# Antibody Fv changes against an Actinoplanes PPC domain-containing protein

Target, a PPC domain-containing protein from Actinoplanes (possibly one domain of it): MHLIKVGKGDEVLGTVGEAVAELGITAAAITLIGAVQTATVSVMKKDDAQTDYLRTYDQPLELSGTGEVTDGKVHLHVTLYGEDFVTGGHLHAATVQDFFVHAYVNPLIIP

Starting heavy chain (HC) and light chain (LC), each numbered sequentially: VH: QVQLVQSGAEVKKPGSSVKVSCKASGGSIYNYAVIWVRQAPGQGLEWMGRIFIAIGNANYAQKFQGRVTITADKSTTTAYMELSSLRSEDTAVYYCARESSHYDGYYLEDWGQGTLVTVSS VL: DIQMTQSPSTLSASVGDRVTITCRASQSIFSYLAWYQQKPGKAPKLLIYKASTLESGVPSRFSGSGSGTEFTLTISSLQPDDFATYYCQQGLKYYLTFGQGTKLEIK

Computed backbone of the complex, before any changes:
């Protein structure tokens, strides 16, 4: 298991993706915990699963998430907790301002 | 349908700076990354950096570290690329493009028309 | 950085010919490869992404194949409109890198 630390000023998806590539990890499970100041997530449109609906939040948010590495590409789904709402989806970008995001990467053993 | 429109061609002196704009029409790029790529005359394509307009986070190629600044105006959904300390080698067409960052990898679907920047000695 | 190397640098062919352009990555990029066409004075145009998927509106005479480190772009029956420079691009990492280009000359 590898721990990837995303610190102040860093973008979550890009940082995790770079670290995964440097470690040579091509298949893995990922769990995340932390806090972000900005996040862009997408969900499917309620009446069309083939169309993404993107939203961006700019406020302090608690973050938890799961993801995977498939063919070396990182894919993350997150839940974001705001003061009076909860949201989430497929993560496109998120930045750390205060605190951190930690990604725990567990490479898969494929027979 | 997204269309990217860039600011017009510029002629600059060595040591000066240039700021190129990139604005969407016909759709929104607010929640997407905008990429900057340049092409010197007769040469290939060179990635300079990207910005997520909605969040303002930018990443830069090491080659341009300290000389390039990529910014965005959220209210007008406009990205900017500023290159400082210009040299004759910076003569190029500068392109913006929308990044399609999906499970299928990073690629550039919508391109601006390009902005010729000429640095005359 | 992931280096992308194209061959040939220049390719001459006649209308109706089948042409093949190759692209090699310095490390595995799986299938995260895109191909672009660029005509003089114009912005590049996306032809193919994910190694083999045609972008909407691209003629079916264009096809892509490959995975890992070796990729090909094929034009099955060359048309006069296909005179252009072609670029491959790795899309595994967000800091993109391009091949040096292949200039396709008709005749």
């Amino acid at each position: 298991m590898h721990l990837i630390k995303v610190g102040k000023g860093d973008e979550v998806l890009g940082t995790v993706g770079e670290a995964v590539a440097e470690l040579g990890i091509t298949a893995a499970a990922i769990t995340l915990i932390g806090a972000v100041q900005t996040a862009t997530v997408s969900v499917m449109k309620k009446d069309d699963a083939q169309t993404d609906y993107l939203r961006t939040y700019d406020q302090p948010l608690e973050l938890s998430g799961t993801g995977e590495v498939t063919d070396g590409k990182v894919h993350l789904h997150v839940t974001l907790y705001g003061e009076d709402f909860v949201t989430g989806g497929h993560l496109h970008a998120a930045t750390v301002q205060d605190f951190f995001v930690h990604a725990y990467v567990n490479p898969l053993i494929i027979p | 349908q997204v269309q990217l429109v860039q600011s017009g061609a510029e002629v600059k002196k060595p040591g000066s700076s240039v700021k190129v704009s990139c604005k969407a029409s016909g759709g929104s790029i607010y929640n997407y990354a905008v990429i900057w790529v340049r092409q010197a005359p007769g040469q290939g394509l060179e990635w300079m950096g990207r910005i997520f307009i909605a969040i303002g986070n930018a990443n830069y190629a090491q080659k341009f570290q300290g000389r390039v600044t990529i910014t965005a105006d959220k209210s007008t959904t406009t990205a900017y690329m500023e290159l400082s300390s210009l040299r004759s080698e910076d003569t190029a067409v500068y392109y913006c493009a929308r990044e399609s960052s999906h499970y299928d990898g990073y690629y550039l679907e919508d391109w601006g028309q390009g902005t010729l920047v000429t640095v005359s000695s | 950085d992931i280096q992308m190397t194209q061959s040939p640098s220049t390719l001459s062919a006649s209308v109706g010919d089948r042409v093949t352009i190759t692209c090699r990555a310095s490390q595995s990029i799986f299938s995260y490869l895109a191909w672009y066409q660029q005509k003089p004075g114009k912005a590049p145009k996306l032809l193919i992404y994910k190694a083999s998927t045609l972008e909407s509106g691209v003629p079916s005479r264009f096809s892509g194949s490959g995975s890992g480190t070796e990729f090909t772009l094929t034009i099955s029956s060359l048309q006069p409109d296909d005179f252009a420079t072609y670029y491959c691009q790795q899309g595994l990492k967000y800091y993109l890198t391009f091949g040096q280009g292949t200039k396709l000359e008709i005749k």

All structures here are predicted, and every shift in binding is a computer model's assessment of them rather than a measurement.

## 1. HC 52, 55 and 101

This mutant changes HC F to V at position 52, I to E at 55 and S to H at 101, and scores far below the starting design. In CDR-H2, F52 originally packs against target A93 and I55 against target T38. The mutant cannot be placed reliably, so its contacts are unknown. Shrinking one hydrophobic group and charging another may undermine this patch.

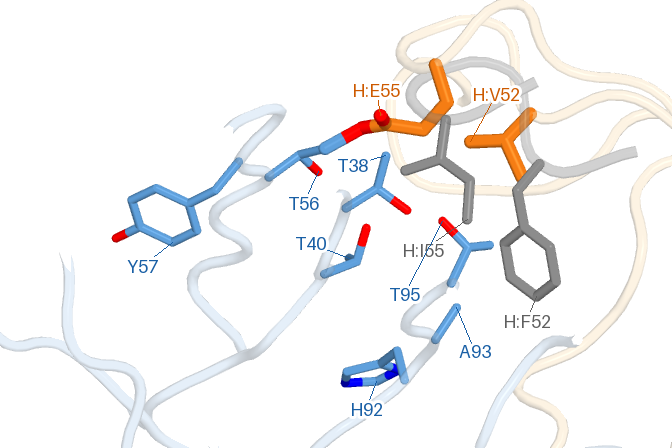
HC I55E and F52V near target T38, A93 and T95, with old side chains gray, new ones orange and target residues blue. The close-ups each come from a single predicted structure, whose polar contacts are dashed; a bond that most other predictions lack is treated as absent in the text.

## 2. HC 32, 52 and 101

Changing HC Y to L at position 32, F to P at 52 and S to T at 101 gives a mutant far inferior by the score. The binding mode is again uncertain. The rings lying against target L54 (HC Y32) and A93 (HC F52) are both gone, a plausible cost, though no change is tested alone.

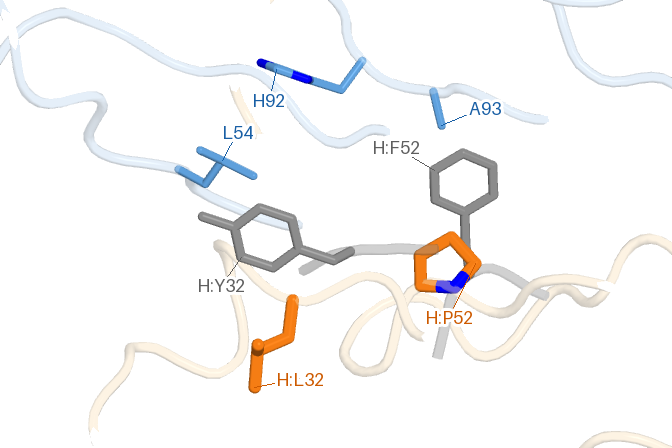
HC F52P and Y32L with target L54, H92 and A93.

## 3. HC 57

HC N to F at position 57 scores far above the starting design and becomes the running best. Like N57, the new CDR-H2 ring rests against target E11 and T95, but it also reaches D10. Its broader nonpolar face probably covers this surface better, outweighing the lost packing of LC Y95 against target E18.

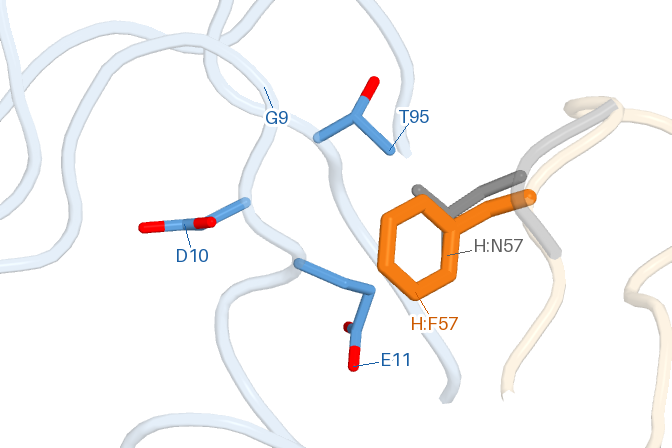
HC N57F with target G9, D10, E11 and T95.

## 4. HC 31, LC 32 and LC 94

With HC N to G at position 31, LC Y to H at 32 and LC Y to V at 94, the mutant falls far below the running best in score. HC G31 gives up a hydrogen bond to target T56 and only grazes L54. LC H32 bonds to the backbone of target D71 instead of T70, while LC V94 loses both packing and a hydrogen bond at target E18. The smaller side chains probably leave too little contact overall.

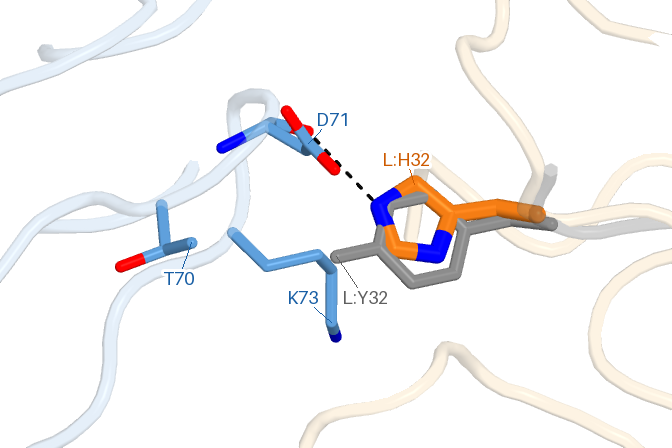
LC Y32H with target T70, D71 and K73.

## 5. HC 103

HC Y to R at position 103 scores about level with the running best and is not kept. This CDR-H3 residue still lies against target H75, and now also packs against and hydrogen-bonds to H90. Arginine's flat end may stand in for the ring, but the added contacts bring no clear gain.

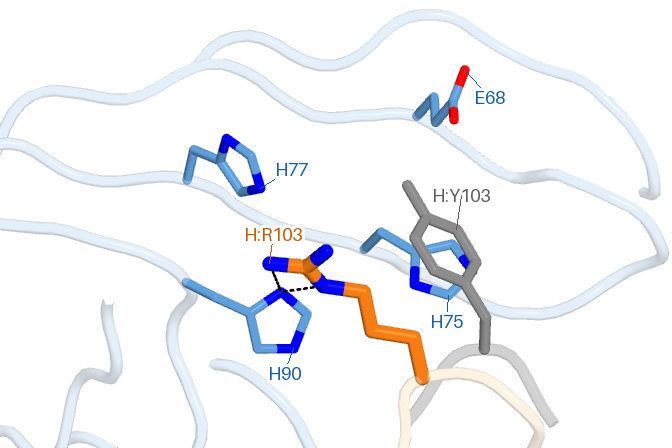
HC Y103R with target E68, H75, H77 and H90.

## 6. HC 100, HC 101 and LC 93

The changes are HC S to F at position 100, HC S to D at 101 and LC K to R at 93. The mutant is superior by the score, and all three enter the running best.

HC S101 only brushes target H92, whereas D101 forms a salt bridge with target K73. LC R93 turns a glancing contact with target A21 into packing and pairs with target E18, which now bonds to the backbone of LC Y94 instead of its side chain. HC 100 has no consistent contact either way. The two charge pairs are a likely explanation, though neither is isolated.

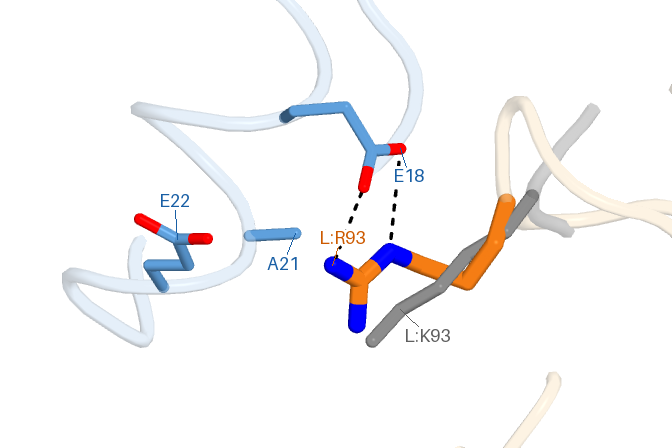
LC K93R with target E18, A21 and E22.

## 7. HC 31

HC N to D at position 31 scores below the running best. This CDR-H1 residue stays against target L54 but loses its hydrogen bond to T56. HC Y32 also leaves target L54, and two salt bridges disappear: HC K74 to target D58 and HC D101 to target K73. In this setting, the change seems to shift the wider interface.

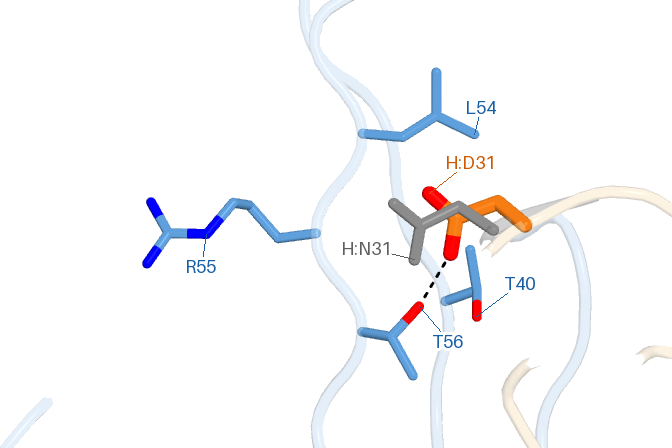
HC N31D with target T40, L54, R55 and T56.

## 8. HC 101, HC 105 and LC 92

A mutant with HC D to M at position 101, HC G to T at 105 and LC L to T at 92 is far inferior by the score. HC M101 trades the salt bridge with target K73 for packing against H90 and H92. HC T105 only skims target K73, as glycine does, and LC T92 leaves target G72. The bridge from LC R93 to target E18 also goes. HC D104 and Y106 gain contacts with target K73, but these apparently cannot offset the losses.

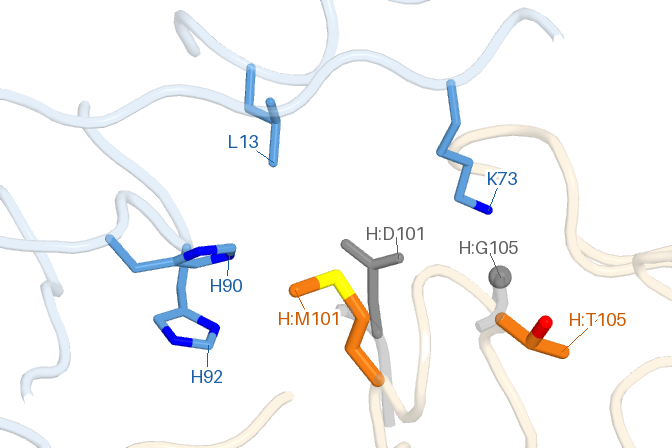
HC D101M and G105T with target L13, K73, H90 and H92.

## 9. LC 30

By the score, LC F to L at position 30 is inferior to the running best. The CDR-L1 ring spans target T26, D71 and G72, while leucine reaches only T26. LC Y32 loses its bond to the target T70 backbone, LC L92 leaves target G72, and HC D101 parts from target K73. The ring may help seat this whole target loop.

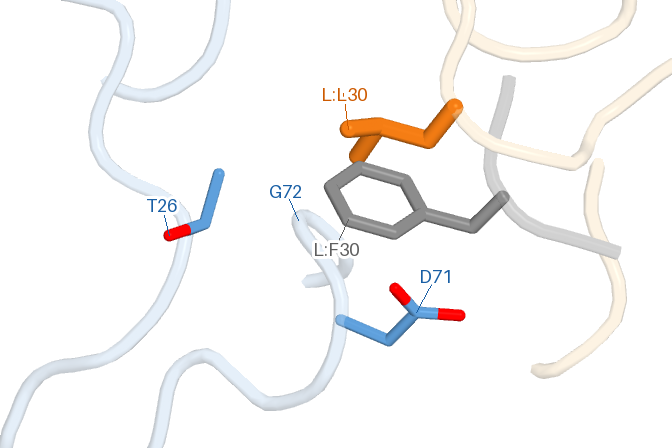
LC F30L with target T26, D71 and G72.

## 10. HC 54, HC 57 and LC 95

Here HC A to S at position 54, HC F to W at 57 and LC Y to V at 95 together score far below the running best. HC S54 adds a hydrogen bond to target T40. HC W57 bonds to the target G9 backbone but loses D10, and LC V95 drops a faint contact with target E18. These contacts do not explain so large a fall, though crowding in CDR-H2 is possible.

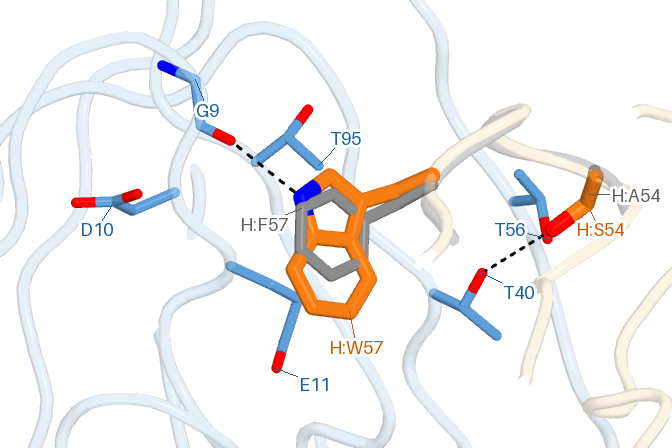
HC F57W and A54S with target G9, D10, E11, T40, T56 and T95.

## 11. HC 31, HC 54 and LC 95

Combining HC N to D at position 31, HC A to G at 54 and LC Y to K at 95 scores above the running best, and this mutant takes its place.

HC D31 now hydrogen-bonds to both the side chain and backbone of target T56. HC G54 hardly meets that residue, and HC Y30 packs against it. LC K95 takes over the salt bridge to target E18 from LC R93, LC Y94 loses its backbone bond there, and HC H102 and Y106 gain contacts with target K73. Since D31 alone scores lower in mutant 7, context appears to matter: removing the methyl at HC 54 may let CDR-H1 approach T56.

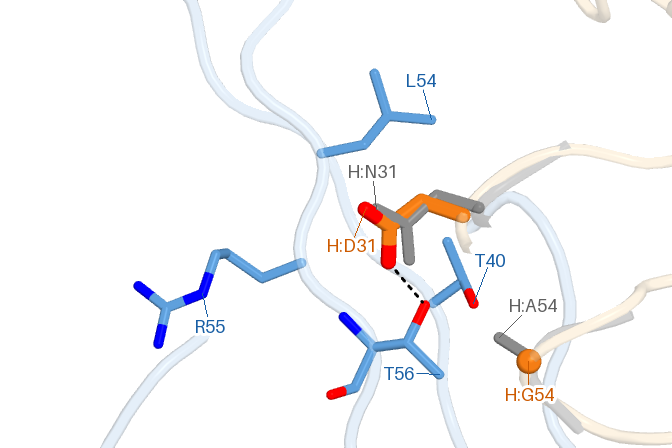
HC N31D and A54G with target T40, L54, R55 and T56.

## 12. HC 55, HC 103 and LC 94

HC I to F at position 55, HC Y to L at 103 and LC Y to H at 94 leave the mutant far inferior by the score. HC F55 adds target T56 and T95 to its contacts with T38 and A93. However, HC L103 cannot keep tyrosine's hydrogen bond to target H77, and LC H94 loses its hold on target E18. Those losses, or excess bulk at HC 55, may be responsible.

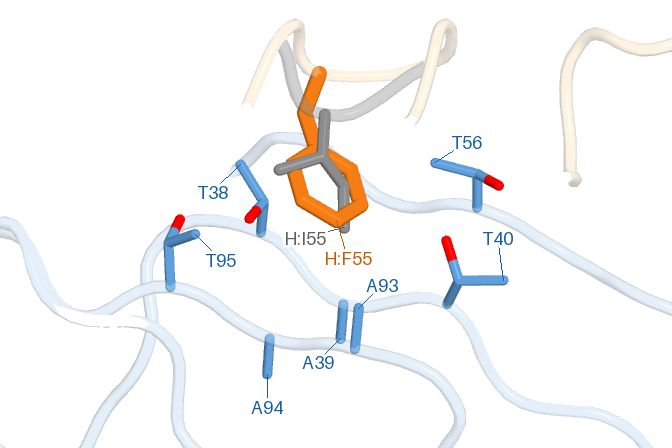
HC I55F with target T38, T56, A93 and T95.

## 13. HC 54

On its own, HC G to S at position 54 scores far below the running best. Serine packs against target T56, while HC Y30 loses its contact there and HC D31 its bond to the T56 backbone. At target E18, the LC R93 bridge returns but the LC Y94 hydrogen bond goes. Even a small side chain at HC 54 seems to compete with CDR-H1 for space.

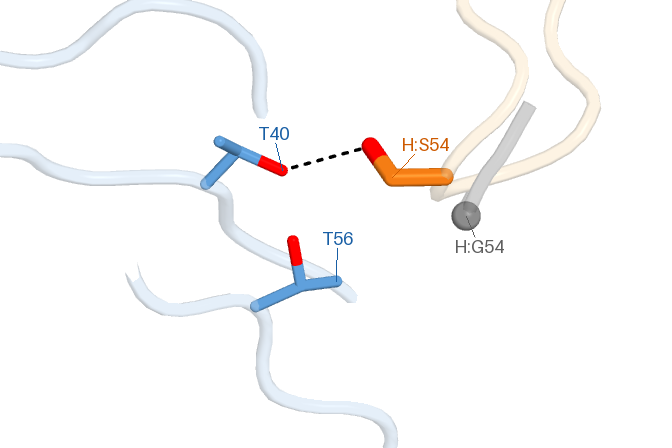
HC G54S with target T40 and T56.

## 14. HC 50, HC 55 and LC 92

The mutant carrying HC R to D at position 50, HC I to M at 55 and LC L to Y at 92 is far inferior by the score. HC M55 additionally reaches target A94. LC Y92 leaves target K73, gaining A21 and a bond to the G72 backbone. Elsewhere, LC K95 loses its bridge to target E18, and HC Y30 and Y106 lose their packing. HC 50 has no lasting target contact before or after, so any effect of its charge reversal is probably indirect.

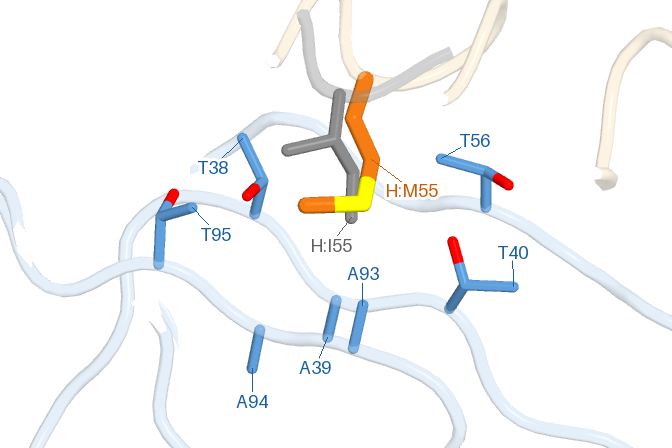
HC I55M with target T38, A93 and A94.

## 15. HC 55, HC 109 and LC 32

With HC I to L at position 55, HC E to N at 109 and LC Y to F at 32, the score is essentially unchanged, and the running best stays. HC L55 keeps target T38 and A93 and adds A94, while HC 109 remains out of contact. LC F32 still packs against target D71 and K73 without the bond to the T70 backbone, suggesting that the ring matters more than its hydroxyl.

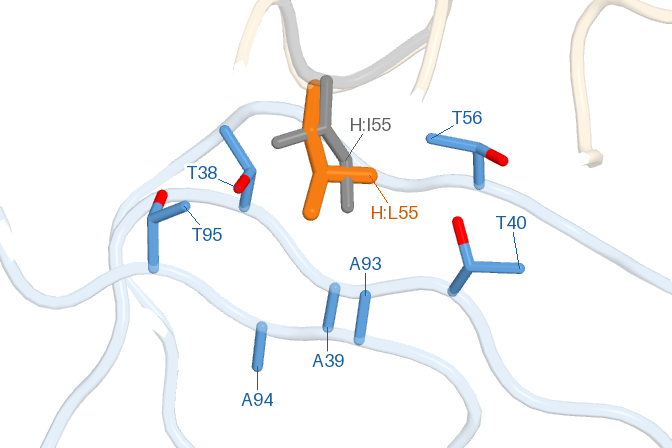
HC I55L with target T38, A93 and A94.

## Final design

Mutant 11 is the overall best and scores far above the start, with a confidently predicted interface. It carries HC N31D, A54G, N57F, S100F and S101D, plus LC K93R and Y95K.

Final sequence: VH: QVQLVQSGAEVKKPGSSVKVSCKASGGSIYDYAVIWVRQAPGQGLEWMGRIFIGIGFANYAQKFQGRVTITADKSTTTAYMELSSLRSEDTAVYYCAREFDHYDGYYLEDWGQGTLVTVSS VL: DIQMTQSPSTLSASVGDRVTITCRASQSIFSYLAWYQQKPGKAPKLLIYKASTLESGVPSRFSGSGSGTEFTLTISSLQPDDFATYYCQQGLRYKLTFGQGTKLEIK

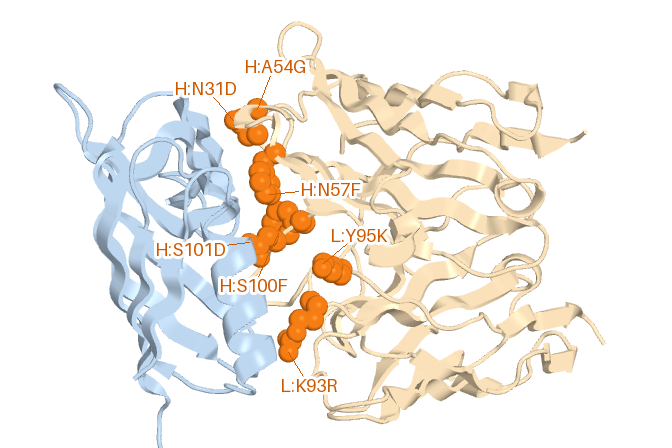
The final complex, with the target pale blue, the binder pale orange and side chains that differ from the start as orange spheres.

## What the predictions favor

The clearest preferences, each backed by a single change, are phenylalanine at HC 57 against target E11 and T95, phenylalanine at LC 30 against target T26 and D71, and glycine over serine at HC 54. That glycine appears to let HC Y30 and D31 reach target T56.

Evidence from combined changes favors complementary charges: aspartate at HC 101 for target K73, and a basic residue at LC 93 or 95 for target E18, beside LC Y94. It also supports aromatic rings at HC 32, HC 52 and LC 32, and isoleucine or leucine at HC 55. Near the target histidines, HC 103 accepts tyrosine or arginine.

The predictions argue against shrinking the contacting rings, giving up the charge pairs, or adding HC D31 without its accompanying changes. Extra local contacts often fail to help when established ones are lost elsewhere.